User: The target is a Roadblock/LC7 domain-containing protein from Actinomycetota.

Target sequence: MNGSREDRMSEILRDLRADSPGVEAAVLVSSDAMPLASELGDSMDEELLSAMASSLVASGERVARDLSRGSLDQVYLRGEEGDLVVVRVNDDALLACVVNNQARMGMTLLEVNRCAARLSEII

Starting minibinder: DDDDEEEVEEYERIFSIADELKPELSKTGTRALLLVKTKDSVIFVPIDDDDDDDDFDLPNVIIIPAN

Reply: All structures and binding outcomes discussed here are computed predictions, not measurements.

User: Binder Lys37 pairs with the backbone of target Asp73 and Gln74 and salt-bridges Asp73, while binder Ser41 grazes target Arg69. Is the p.Lys37Tyr/p.Ser41Asp variant predicted to bind worse?

Reply: Yes, worse, so the starting design remains our reference. Tyr37 keeps the backbone pairing but loses the salt bridge. Asp41 forms another with target Arg69, apparently without making up the difference.

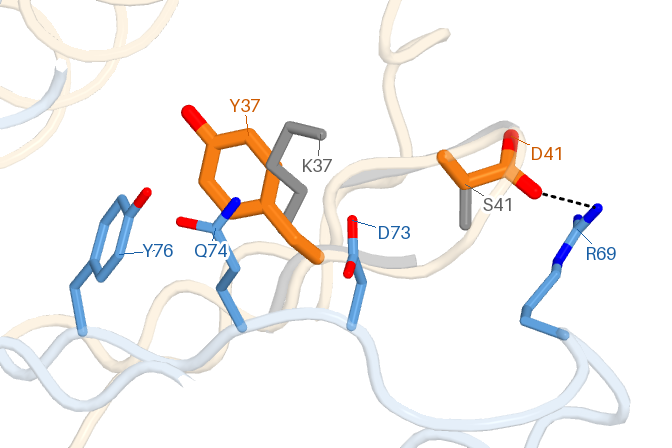
The p.Lys37Tyr/p.Ser41Asp swaps, old side chains gray and new ones orange, with target Arg69, Asp73, Gln74 and Tyr76 in blue. Throughout, dashed lines are the polar contacts of just the one model drawn; the text goes by what most predictions agree on, which may be fewer bonds.

User: Binder Phe15 nestles among target Tyr76, Arg78, Met105 and Leu109, and binder Thr38 hydrogen-bonds to target Arg69's backbone. Does p.Phe15Met/p.Thr38Ala reduce binding?

Reply: Yes, it reduces predicted binding. Met15 misses target Leu109, and Ala38 lacks the hydroxyl for that hydrogen bond. Either loss could be responsible.

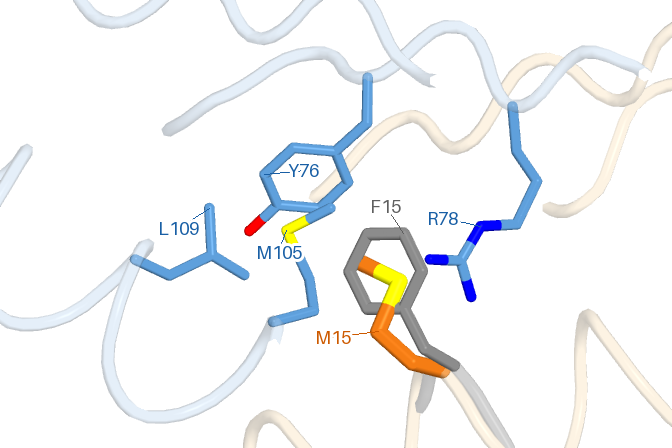
The p.Phe15Met swap among target Tyr76, Arg78, Met105 and Leu109.

User: Binder Ala18 brushes target Arg78, and binder Arg31 salt-bridges target Glu80. If I introduce p.Ala18Pro/p.Arg31Ser, does binding go down?

Reply: Yes, it is predicted to drop sharply. The Glu80 bridge disappears, as does one between binder Asp19 and target Arg78. Proline cannot donate a backbone hydrogen bond, so it may distort the binder's helix.

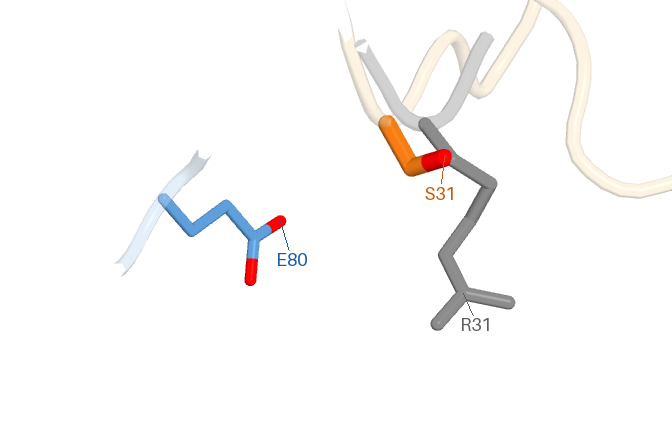
The p.Arg31Ser swap beside target Glu80.

User: Binder Leu35 lies against target Tyr76 and pairs with its backbone, while binder Ser41 hardly reaches target Arg69. Is p.Leu35Ile/p.Ser41Tyr going to bind worse?

Reply: No, it is predicted to bind better, and becomes the reference. Ile35 keeps those contacts, and Tyr41 rests against target Arg69. Isoleucine's preference for strands and tyrosine's broad ring could each help.

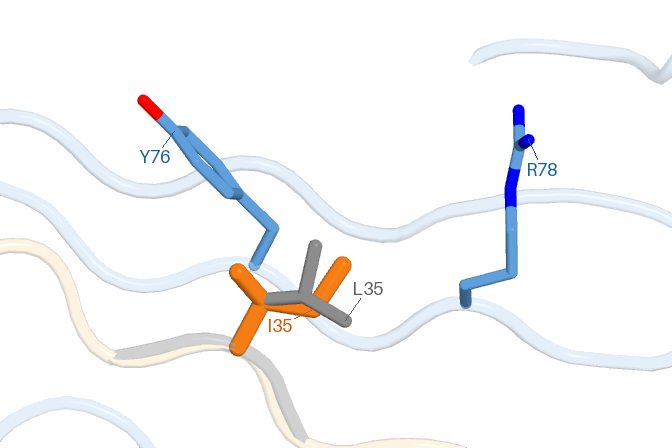
The p.Leu35Ile swap with target Tyr76 and Arg78.

User: Binder Asp4 touches target Leu110 and salt-bridges Arg114, and binder Val36 sits against target Gly60 and Val63. Does p.Asp4Trp/p.Val36Lys reduce binding?

Reply: Yes, greatly, in the prediction. Trp4 meets target Met107 and Leu110 but forfeits the bridge. Lys36 hydrogen-bonds to target Gly60's backbone and reaches Leu72, probably at the cost of burying a charge in nonpolar surroundings.

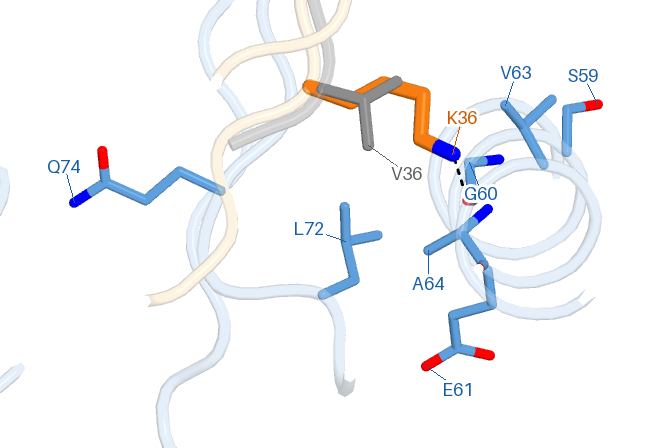
The p.Val36Lys swap near target Gly60, Val63 and Leu72.

User: Like Val36, binder Ile43 contacts target Val63, and it also meets target Leu67 and Arg69. With p.Val36Phe/p.Ile43Lys, does binding go down?

Reply: Yes, predicted binding falls steeply. Phe36 trades target Val63 for Leu72 and Val75, Lys43 retains only Val63, and binder Thr38 loses hold of target Arg69. The ring may be too bulky, and lysine too polar for this patch.

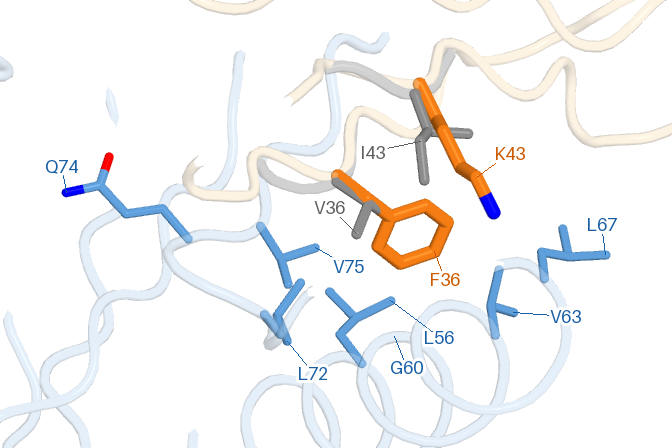
The p.Val36Phe/p.Ile43Lys swaps with target Gly60, Val63, Leu67, Leu72 and Val75.

User: In the reference, binder Ala18 and Phe56 only skim target Arg78 and Val63, respectively. Will p.Ala18Trp/p.Phe56Ser bind worse?

Reply: Yes, worse, as modelled. Ser56 has no lasting contact, and Trp18 leans on target Arg78, which loses its bridge to binder Asp19. Crowding there, or removing a hydrophobic loop residue, may explain it.

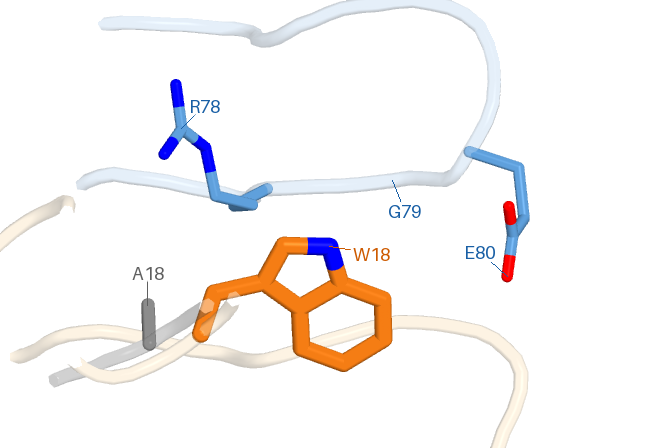
The p.Ala18Trp swap beside target Arg78, Gly79 and Glu80.

User: Binder Asp4 bridges to target Arg114, and binder Val8 covers target Gly106, Met107 and Leu110. Does p.Asp4Glu/p.Val8Lys reduce binding?

Reply: No, predicted binding holds, though a tie leaves the reference unchanged. Both positions keep their contacts. Glutamate preserves the charge, and lysine's hydrocarbon stem probably stands in for valine.

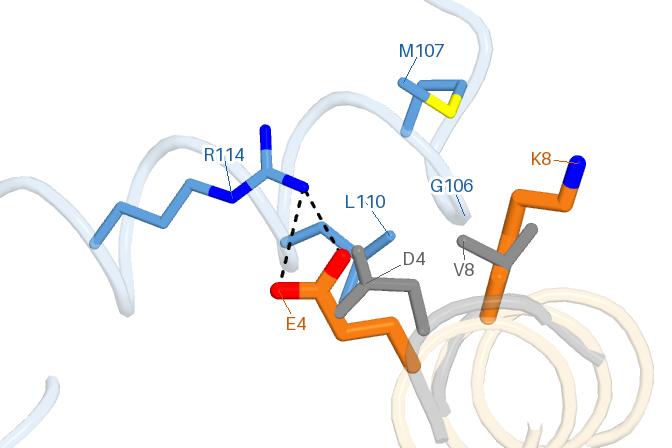
The p.Asp4Glu/p.Val8Lys swaps with target Gly106, Met107, Leu110 and Arg114.

User: Binder Leu34 touches target Leu56 and Val75, while binder Asp55 has no stable partner. So if I introduce p.Leu34Lys/p.Asp55Glu, does binding go down?

Reply: No, it is expected to hold steady. Lys34 loses target Val75 but keeps Leu56 and hydrogen-bonds to Ser59, which may accommodate its charged tip. Glu55 remains unengaged.

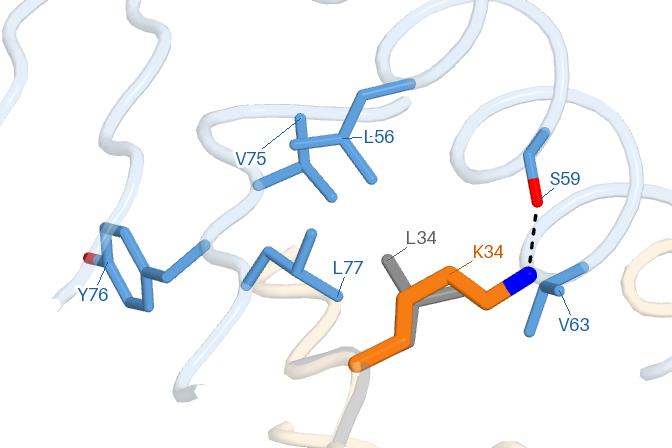
The p.Leu34Lys swap near target Leu56, Ser59 and Val75.

User: Binder Leu33 pairs with target Arg78's backbone, and binder Ile43 spans target Val63, Leu67 and Arg69. Is p.Leu33Asp/p.Ile43Gln going to bind worse?

Reply: Yes, far worse, by prediction. Gln43 keeps only target Arg69, suggesting that the lost hydrophobic contacts matter. Asp33 preserves the backbone pairing, but aspartate suits strands poorly and might destabilize the binder.

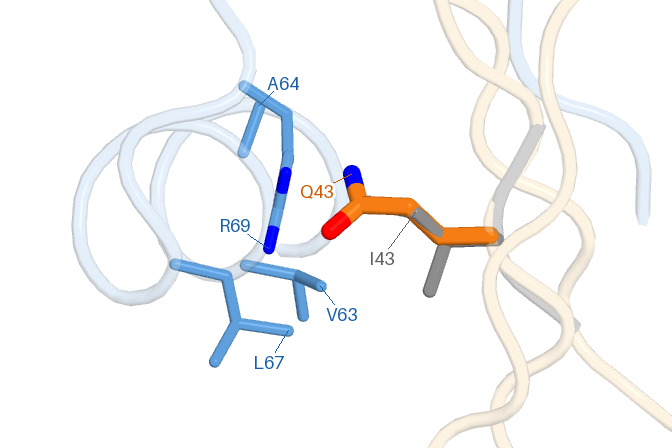
The p.Ile43Gln swap with target Val63, Leu67 and Arg69.

User: Binder Arg31 now only brushes target Gly79 and Glu80, and binder Asp55 still lacks a partner. Does p.Arg31Lys/p.Asp55Glu reduce binding?

Reply: No, computed binding holds. Lys31 makes the same faint contacts, and Glu55 just reaches target Arg62. Keeping the charges at these peripheral positions probably changes little.

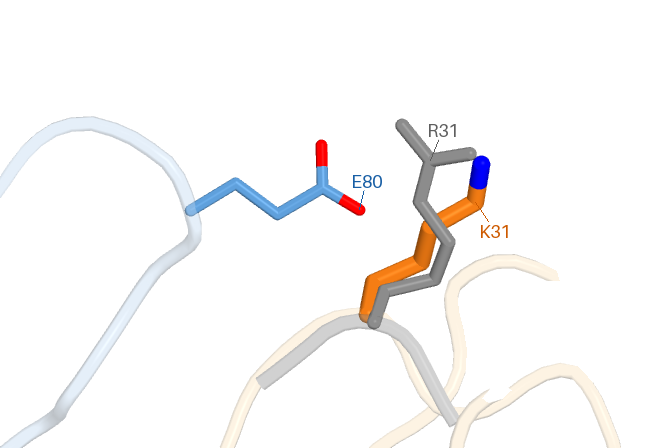
The p.Arg31Lys swap beside target Glu80.

User: Binder Asp19 salt-bridges target Arg78, and binder Phe56 grazes target Val63. If I introduce p.Asp19Ser/p.Phe56Trp, does binding go down?

Reply: No, it stays level in the prediction. Ser19 hydrogen-bonds to target Arg78, and Trp56 settles against target Arg62 and Val63. The bridge may be dispensable, or the larger ring may offset its loss.

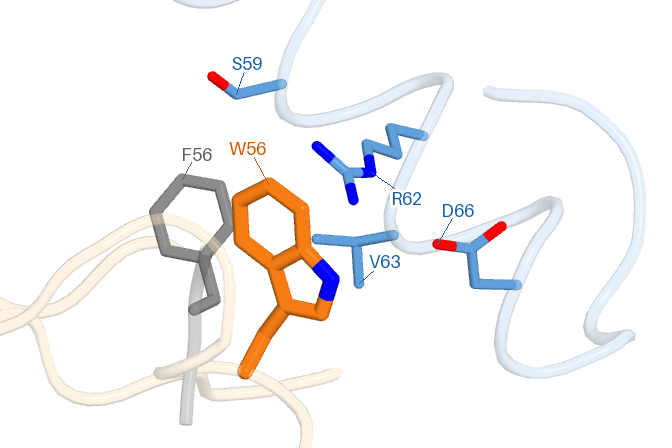
The p.Phe56Trp swap near target Ser59, Arg62, Val63 and Asp66.

User: Binder Val8 meets target Gly106, Met107 and Leu110, and binder Asp19 pairs with target Arg78. Will p.Val8Leu/p.Asp19Asn bind worse?

Reply: No, about equally, as predicted. Leu8 covers the same patch, and Asn19 hydrogen-bonds to target Arg78, again suggesting that a neutral polar partner suffices.

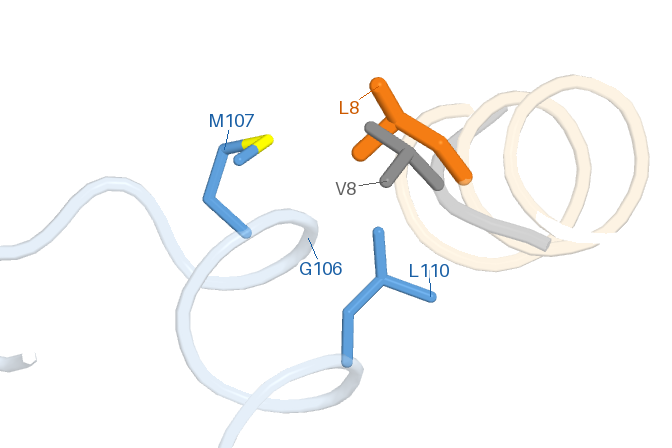
The p.Val8Leu swap with target Gly106, Met107 and Leu110.

User: Binder Glu7 touches target Leu110 and hydrogen-bonds to Asn113, while binder Asp19 bridges to target Arg78. Does p.Glu7Asp/p.Asp19Ser reduce binding?

Reply: No, modelled binding holds. Ser19 hydrogen-bonds to target Arg78, and the shorter Asp7 loses consistent contact, so Glu7 probably contributes little.

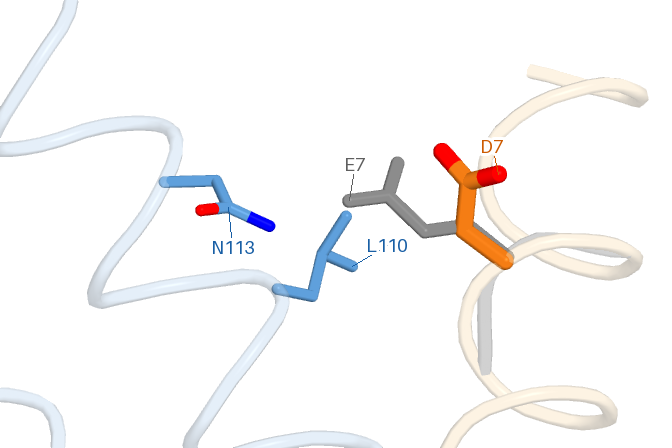
The p.Glu7Asp swap near target Leu110 and Asn113.

User: Binder Asp4 bridges to target Arg114, and binder Tyr11 lies over target Gly106 and Leu109, hydrogen-bonding to Asn113. With p.Asp4Ile/p.Tyr11Ser, does binding go down?

Reply: Yes, predicted binding drops. Ile4 touches only target Leu110, and Ser11 only target Leu109. Losing the salt bridge, the tyrosine's reach or both could account for it.

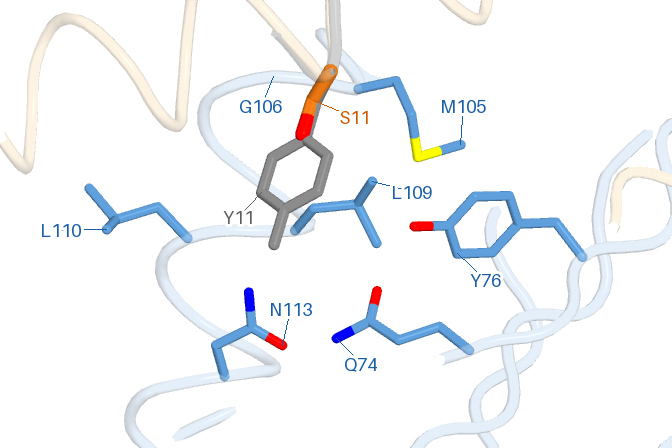
The p.Tyr11Ser swap with target Gly106, Leu109 and Asn113.

User: In the binder's loop, Phe56 skims target Val63, and Leu58 contacts target Leu67. Is p.Phe56Leu/p.Leu58Phe going to bind worse?

Reply: No, the prediction is about equal. Binder Leu56 grazes target Arg62, while Phe58 spreads across target Val63, Asp66 and Leu67. This loop seems to accept various hydrophobic side chains.

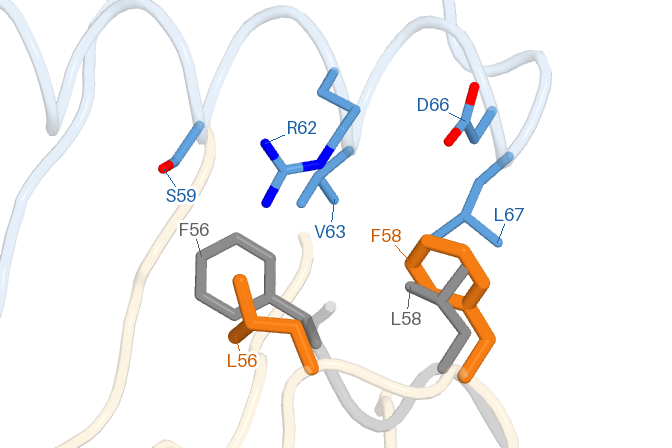
The p.Phe56Leu/p.Leu58Phe swaps near target Arg62, Val63, Asp66 and Leu67.

User: Binder Lys22 lies along target Arg78 and hydrogen-bonds to Gly79's backbone, and binder Val61 brushes target Leu67. Does p.Lys22Met/p.Val61Ala reduce binding?

Reply: No, it increases predicted binding, making this the reference. Met22 has no persistent target contact and Ala61 still only brushes target Leu67, so their contacts don't explain the gain. It may be indirect: binder Glu12 gains a salt bridge to target Arg104, binder Asp54 a backbone hydrogen bond to target Arg62, and binder Leu58 a contact with target Val63.

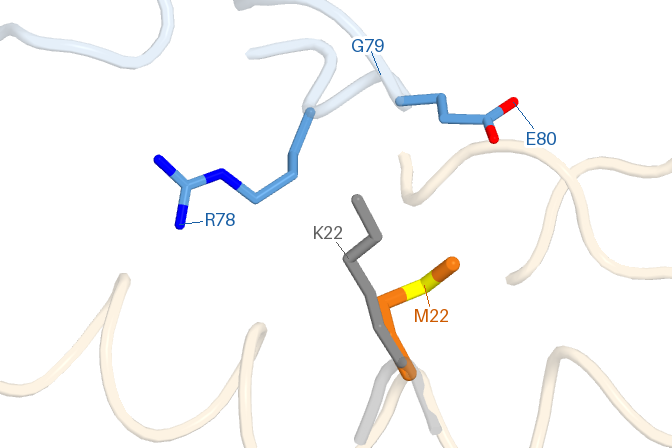
The p.Lys22Met swap beside target Arg78, Gly79 and Glu80.

User: Which design is best overall?

Reply: The one carrying p.Lys22Met/p.Leu35Ile/p.Ser41Tyr/p.Val61Ala. It is predicted to bind far better than the start, with a confidently modelled interface.

Its sequence: DDDDEEEVEEYERIFSIADELMPELSKTGTRALLIVKTKDYVIFVPIDDDDDDDDFDLPNAIIIPAN

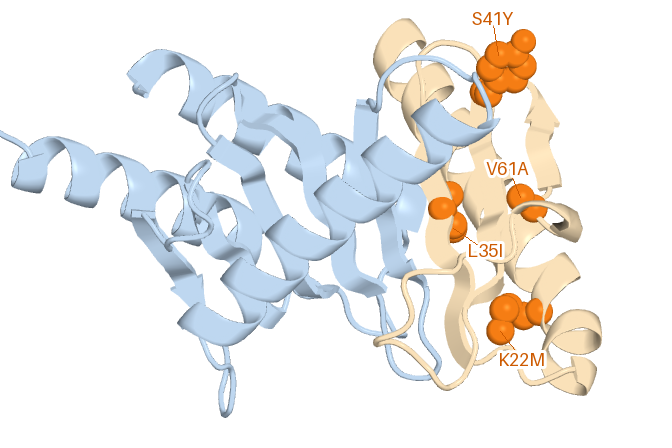
The final complex, target pale blue and binder pale orange, with side chains changed from the start as orange spheres.

User: What does this target want from a binder?

Reply: The predictions favor a binder strand whose positions 33, 35 and 37 pair with the target backbone from Asp73 to Arg78, with hydrophobic residues at 33 and 35 and lysine at 37. Compact binder Val36 and nonpolar Ile43 cover the target helix around Val63, while binder Thr38 and Tyr41 engage target Arg69.

On the binder's helix, they favor aromatic residues at 11 and 15 against target Leu109, an acid at 4 for target Arg114, and a polar residue at 19 for target Arg78. Hydrophobic binder residues at 56 and 58 suit the loop, and positions 7, 8 and 34 tolerate some change.

They disfavor charge or bulk at binder position 36, polar residues at 43, aspartate at 33, proline or tryptophan at 18, and removing the helix's aromatic rings at 11 or 15. Because the swaps come in pairs, each single-position preference remains an inference.